# Designing a nanobody against a Thermoproteaceae nucleotidyltransferase domain

The target is a polymerase beta nucleotidyltransferase domain-containing protein from Thermoproteaceae, possibly just one domain of it. The site spans a strand (target residues 102–106) and nearby helices bearing charged and aromatic side chains.

Target sequence: MSIRWFNLEPAERERVERILAQLLTSEEKVALAFIFGSFLGGGPFRYIDVAIWLAEEGDPVDAALYAEKLAARLTKAVGIPVDVAVINFGPGWLKHRALRGKPLVVKDEVAYAALWANVIDERLGLAHHGYTQE

Starting nanobody: QVQLQESGGGLVQSGGSLRLSCAASRNIAILQTMGWYRQAPGNQRELVASIDSLEDTDYVDSVKGRFTISRDIAENTVYLQMNSLNPEDTAVYYCKGERELASSTYDYWGKGTQVTVSS

Predicted complex (target, then binder):
């Protein structure tokens, strides 16, 4: 599929967000989900960036395969290319971008708070402590 | 549904200090913005201070340098430290939490706590 530019009116963006939230909520493996990237900018975009936090991390290769299949299902549902990144194993910058995005699913509030604490600690230069939950 | 409960209000002399607390029934990390509002008799409720998920803060001009908003995620509490109080600060102070989830926005308000500054 070729990547195209999309430009949605606000109501269409909200509909897309609602559909994604419903589908991601139904995914038993997904504890947290976020939209981030250019979709949130309100202008043209090529695809929708979705970050997911898996309830159980498991093997990274299996997680990546799951994310690829999930991306295909989400793309089919909204008619717009969706990219899915698993942030459990991701670098700190990816976690930061996801958290600064728009939350779609928050099933695990403890994990969500811990993820924020990690990002805040890194922003304050506390990452040298090998970040742990307080 | 998030329940917010303020405390720490009371009567204080001009020049004095008070610290308001707002305890939340759920993890405050789920609230993208929290803030303090105040309402004096006969006036509309106005924003005093706000704090977001990255702990960036904003203040109304009349309280800058005197008031400090902060939060403690571990205690599920937001604070307003009020220094150099004057009678114009007399009001009921309300805690507000704002949550965005998907396309929905939710506002949560506390019941308020009275702050009275005598001359």
């Amino acid at each position: 599929m070729s990547i195209r530019w999309f430009n949605l009116e606000p109501a269409e963006r909200e509909r897309v967000e609602r559909i994604l939230a419903q589908l991601l909520t139904s995914e038993e493996k997904v504890a947290l989900a976020f939209i981030f990237g250019s979709f949130l900018g309100g202008g043209p975009f090529r695809y929708i960036d979705v970050a997911i936090w898996l309830a159980e991390e498991g093997d990274p290769v299996d997680a990546a395969l799951y994310a690829e299949k999930l991306a295909a299902r989400l793309t089919k549902a909204v008619g717009i290319p969706v990219d899915v990144a698993v942030i459990n194993f991701g670098p700190g910058w990816l976690k930061h971008r996801a958290l600064r995005g728009k939350p779609l699913v928050v099933k695990d509030e403890v994990a969500y708070a811990a993820l924020w604490a990690n990002v805040i600690d890194e922003r304050l230069g506390l990452a040298h402590h090998g970040y742990t939950q307080e | 549904q998030v329940q917010l409960q303020e405390s720490g209000g009371g009567l204080v002399q001009s020049g004095g200090s008070l610290r308001l607390s707002c305890a939340a029934s759920r993890n405050i990390a789920i609230l993208q913005t929290m803030g303090w509002y105040r309402q004096a008799p006969g006036n509309q409720r106005e924003l005093v201070a706000s704090i977001d998920s990255l702990e960036d803060t904003d203040y109304v001009d009349s309280v800058k340098g005197r008031f400090t908003i902060s939060r403690d995620i571990a205690e599920n509490t937001v604070y307003l430290q009020m220094n150099s109080l004057n009678p114009e600060d007399t009001a009921v102070y309300y805690c507000k939490g704002e949550r965005e989830l998907a396309s929905s926005t939710y506002d949560y308000w506390g019941k308020g706590t009275q702050v009275t500054v005598s001359s």

Both chains are numbered sequentially, without an antibody numbering scheme. Every structure and every gain or loss in binding comes from computation, with no experimental confirmation. Each mutant is built from and compared with the reference, the best design so far.

## S53Y, D56S and L101G

What follows from S53Y and D56S in CDR2, with L101G in CDR3? The combination is predicted to be severely damaging. In the reference, binder S53 rests against target W116, D56 pairs with target R123, and L101 lies on target P103 and L104. The mutant cannot be placed reliably, so added bulk, lost charge and lost packing all remain possible causes.

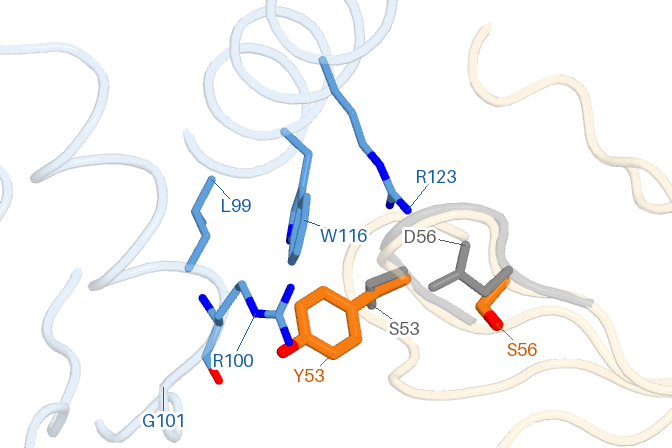
S53Y and D56S are overlaid on the reference pose near target W116 and R123, with old side chains gray, new ones orange and target residues blue. Each close-up shows one of several predicted models, with close polar atoms joined by dashes; the text goes by what most predictions agree on, which may be fewer bonds.

## I30P, R99W and S103Y

How does the binder fare with I30P in CDR1, plus R99W and S103Y in CDR3? Heavy damage is predicted. Binder I30 normally contacts target E109 and Y112, R99 grazes target V106, and S103 hydrogen-bonds to target E14 and E17. No dependable pose emerges. Proline restricts the backbone and two aromatics demand room, either of which might disturb the loops.

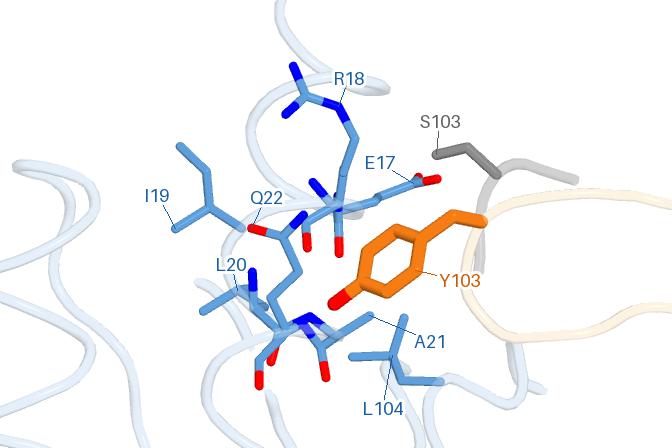
S103Y is superimposed on the reference pose beside target E17, R18 and A21.

## R26K, S53Q and L54F

What do R26K in CDR1 and S53Q and L54F in CDR2 do together? They are predicted to be advantageous, and this mutant becomes the reference.

Binder K26 preserves the salt bridge to target E109. The longer Q53 still packs on target W116, adding a backbone-mediated hydrogen bond with it and a hydrogen bond to target Y112. F54 keeps leucine's contacts with target R100 and R123, but exchanges target W116 for H96 and L99. Binder Q32 also gains a bond to target Y112, while I30 loses touch with that ring. Better engagement of this helix plausibly helps, though no mutation is isolated.

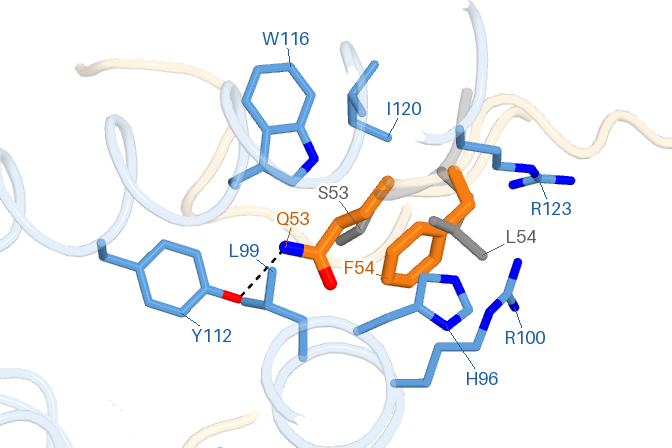
L54F and S53Q are shown among target H96, R100, Y112 and W116.

## A29M, Q32N and S103V

What happens with A29M and Q32N in CDR1, alongside S103V? The set is predicted to be very damaging, and leaves no trustworthy pose. Binder A29 sits against target A113 and W116 in the reference. Asparagine may be too short to keep Q32's bond to target Y112, and valine lacks the hydroxyl that S103 offers target E14 and E17. This mutant cannot separate those effects.

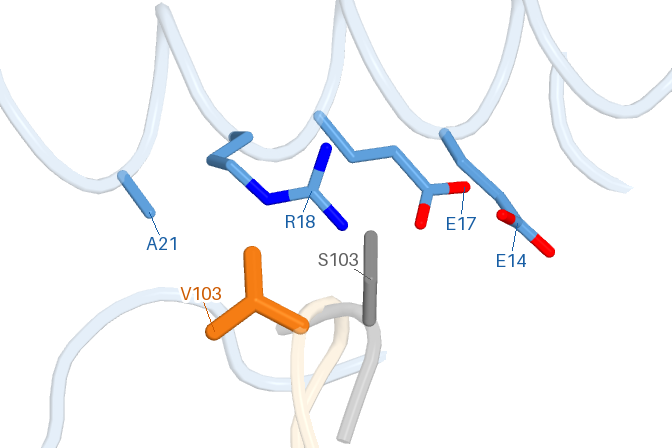
S103V is shown beside target E14, E17 and R18.

## D56W and L101Y

What is the effect of D56W with L101Y? The prediction is that they are highly damaging. Binder D56 pairs with target R100 and R123 in the reference, and L101 lies along target residues 103–106. With the mutant's placement uncertain, lost charge pairing and crowding at the strand are only candidate explanations.

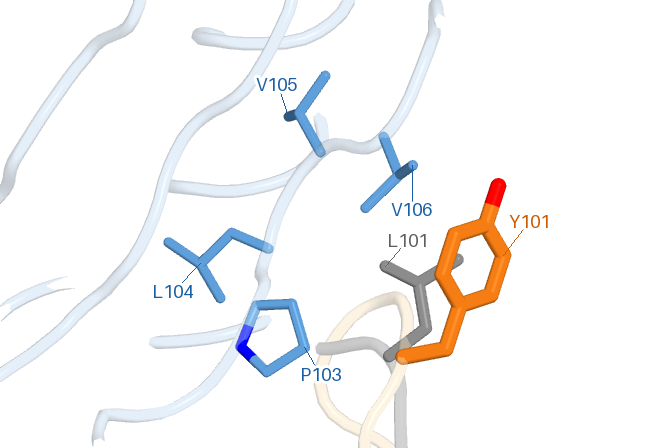
L101Y is shown by target P103, L104, V105 and V106.

## N27W, I30Y and F54W

Where do N27W and I30Y in CDR1, plus F54W, leave the design? They are predicted to be severely damaging. Binder N27 ordinarily touches target A113, I30 touches target E109, and F54 nestles against target H96, L99 and R100. All three side chains grow, perhaps beyond the available space, but there is no reliable complex to inspect.

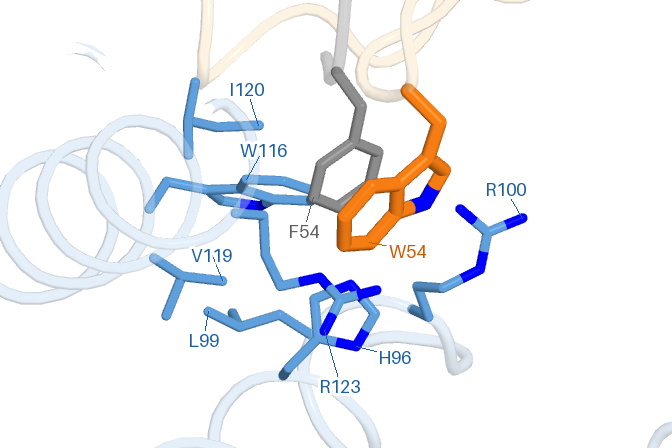
F54W is shown near target H96, R100 and W116.

## A29L, E100W and A102V

How does A29L perform with E100W and A102V in CDR3? This trio is predicted to be damaging. Binder L29 adds contact with target A117, and V102 reaches target E17 and K102 while keeping its backbone bond to target P103. However, W100 gives up the salt bridge and packing with target K102 to lie on P103, and binder Q53 loses its backbone-mediated bond with target W116. The added bulk apparently fails to repay these losses.

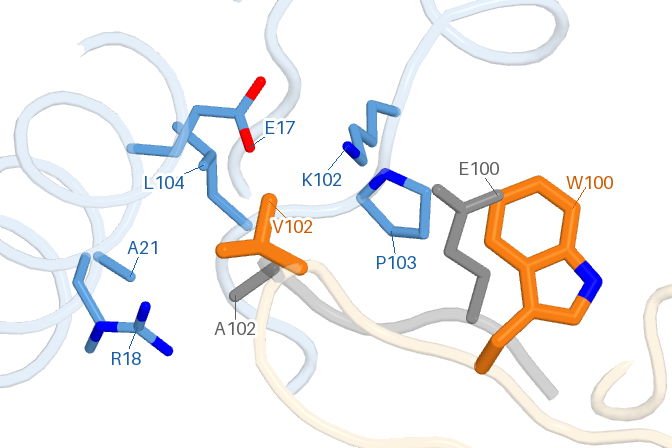
A102V and E100W are shown with target E17, K102, P103 and L104.

## Q32L, D56G and R99Y

What comes of Q32L, D56G and R99Y? Together they are predicted to be strongly damaging, with no credible pose. The new side chains cannot reproduce binder Q32's hydrogen bond to target Y112, D56's salt bridges to target R100 and R123, or R99's salt bridge to target E109. Removing so much polar pairing is a reasonable suspect.

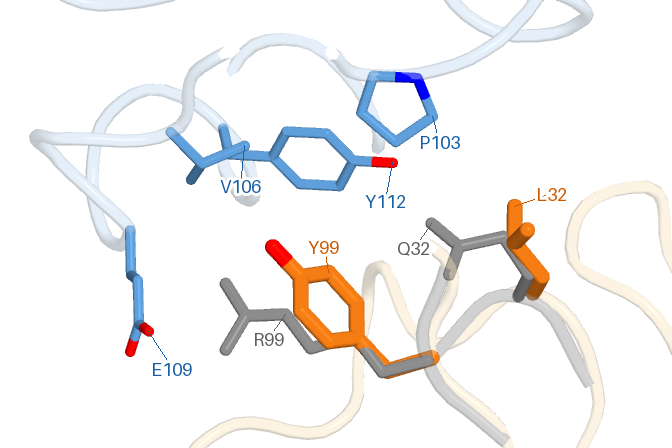
R99Y and Q32L are laid over the reference pose near target E109 and Y112.

## A29G, Q53I and F54L

Do A29G, Q53I and F54L alter the picture? They are predicted to be tolerated, with essentially no change, so the reference stays. Binder G29 loses packing on target A113 and W116, L54 loses target H96, and K26's salt bridge disappears. I53 replaces a hydrogen bond to target Y112 with packing on Y112 and L99, while binder I30 gains contacts with target E109 and Y112. Gains and losses seem to balance.

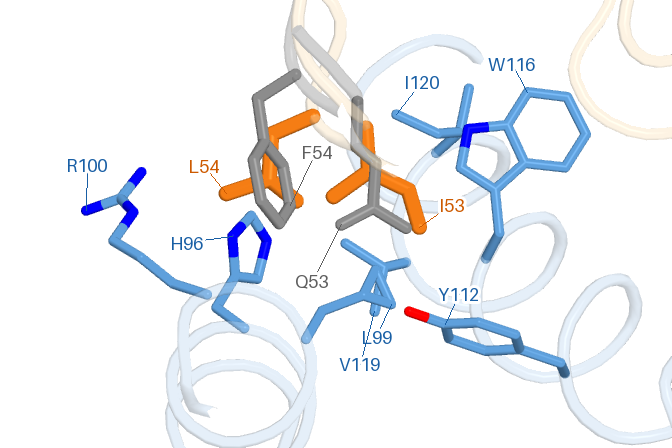
F54L and Q53I are shown among target L99, R100, Y112 and W116.

## K26H, E100F and A102H

What about K26H, E100F and A102H? Major damage is predicted, and the mutant's position is unresolved. The mutations remove the charges that pair binder K26 with target E109 and binder E100 with target K102. They also put a ring where binder A102 lies close to target P103 and L104, possibly crowding the strand.

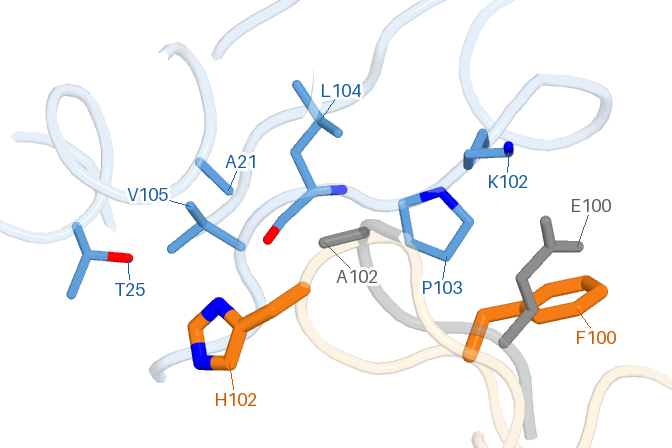
A102H and E100F are overlaid on the reference pose beside target K102, P103 and L104.

## Q53L, F54L and S103T

How do Q53L, F54L and S103T compare with the reference? They are predicted to be deeply damaging, and no convincing pose is found. Leucine at binder 53 cannot supply the side-chain bond to target Y112, yet isoleucine was tolerated there alongside F54L. Threonine keeps the hydroxyl that binder S103 uses at target E14 and E17. The contacts do not explain so large a loss.

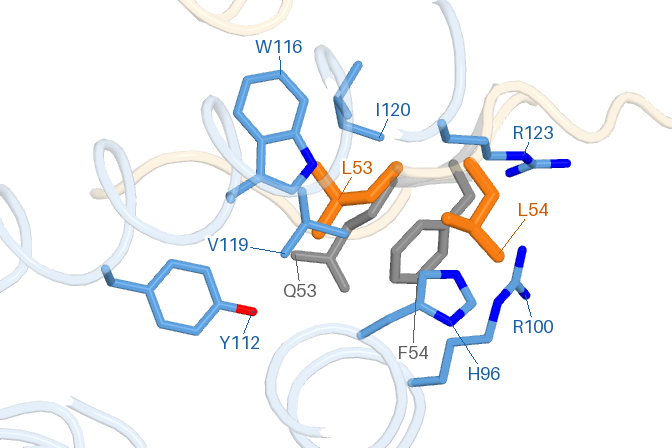
F54L and Q53L are superimposed on the reference pose near target R100, Y112 and W116.

## A29M, L101V and S103V

What results when A29M and S103V accompany L101V? This combination is predicted to be advantageous and becomes the reference.

Binder M29 keeps target W116 and trades target A113 for I120. The smaller V101 retains target L104 and V106, and binder A102 gains a backbone hydrogen bond with target K102. V103 replaces serine's hydrogen bonds with packing on target E14 and R18, whose side chains have nonpolar stems.

A29M and S103V also appeared in the damaging mutant containing Q32N. That contrast suggests that keeping Q32, introducing V101, or both make the difference.

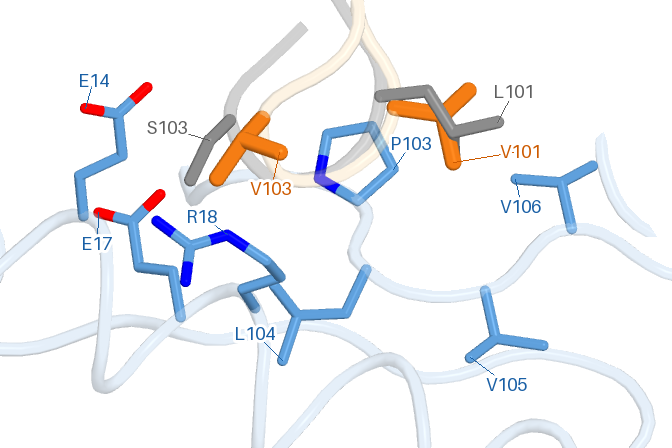
L101V and S103V are shown with target E14, R18, L104 and V106.

## Q53I and A102G

What does pairing Q53I with A102G do? It is predicted to be very damaging. Binder I53 stays on target W116 but loses the hydrogen bond to target Y112, without the packing on that ring seen earlier. G102 keeps its backbone bonds but no longer contacts target L104. Glycine may also loosen CDR3, though either mutation could be responsible.

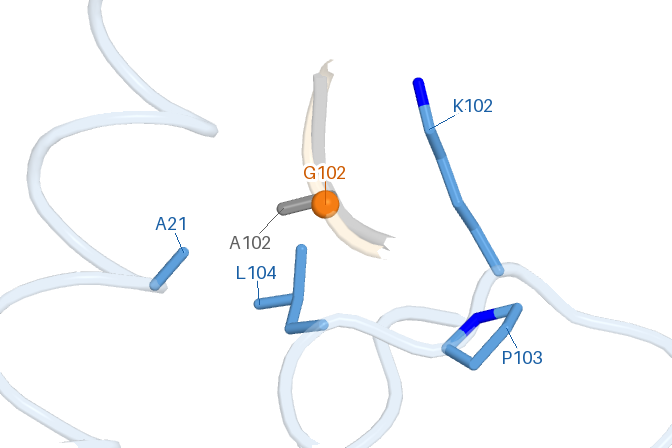
A102G is shown beside target K102, P103 and L104.

## F54Q and E100Q

How does the design respond to F54Q and E100Q? The pair is predicted to be advantageous and is carried into the reference. Where phenylalanine only packed, binder Q54 hydrogen-bonds to target H96 and R100, while still lying against R100 and W116. An amide plausibly suits these polar neighbors. Binder Q100 keeps its packing on target K102 without the salt bridge, so that charge pair appears dispensable here.

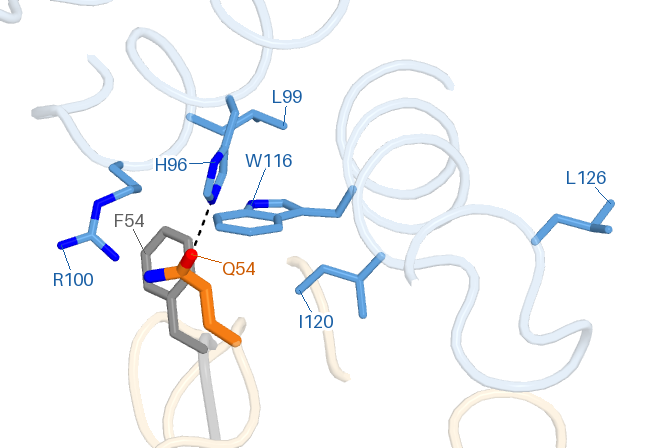
F54Q is shown with target H96, R100 and W116.

## A102I and V103T

What is the consequence of A102I with V103T? These mutations are predicted to be severely damaging. Binder I102 keeps its contacts with target P103 and L104 and reaches target A21, while T103 still touches target E14. However, binder Q100 loses target K102 and V101 loses target V106. The larger isoleucine may displace the loop, although threonine's share is unknown.

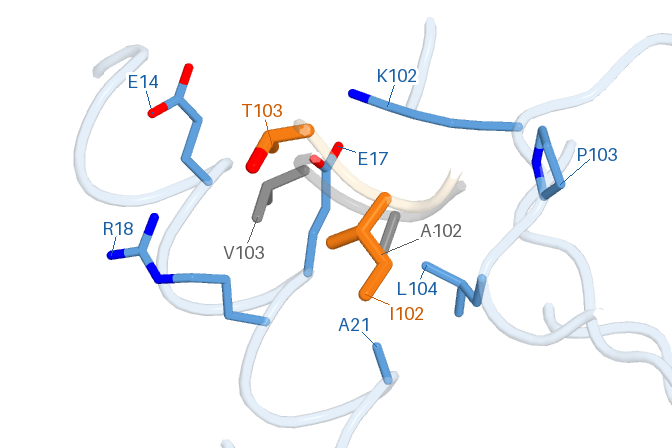
A102I and V103T are shown near target E14, A21 and L104.

## What this target wants from a binder

The best design carries R26K, A29M, S53Q, L54Q, E100Q, L101V and S103V. Its modelled interface is confident, and it is predicted to bind far better than the start.

Final nanobody: QVQLQESGGGLVQSGGSLRLSCAASKNIMILQTMGWYRQAPGNQRELVASIDQQEDTDYVDSVKGRFTISRDIAENTVYLQMNSLNPEDTAVYYCKGERQVAVSTYDYWGKGTQVTVSS

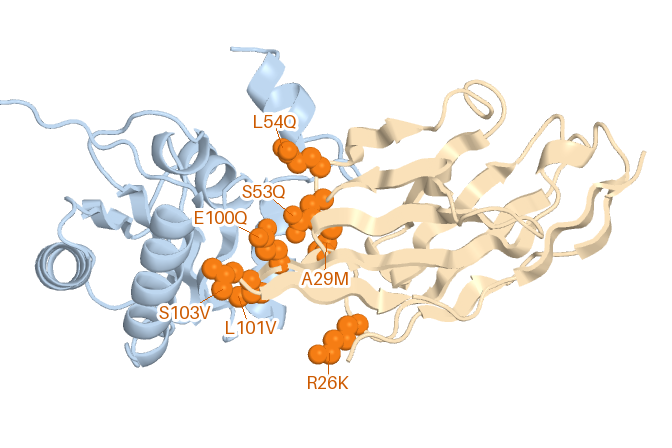
The final complex shows the target in pale blue and the binder in pale orange, with side chains that differ from the start as orange spheres.

Along the helices, the predictions favor positive charges at binder 26 and 99 for target E109, and nonpolar M29 and I30 against target A113, W116 and Y112. They favor glutamines at binder 32 and 53 to hydrogen-bond with target Y112, and at 54 for target H96 and R100.

In CDR3, they favor modest side chains: Q100 on target K102, V101 on target V106, and V103 on target E14. Alanine at binder 102 packs on target L104 while its backbone pairs with target P103.

The predictions argue against new aromatics in CDR3, replacing binder A102, and changing Q32 or D56, since every such mutant fares worse. Because mutations always come in groups, these preferences are firmer for the combinations than for any single position.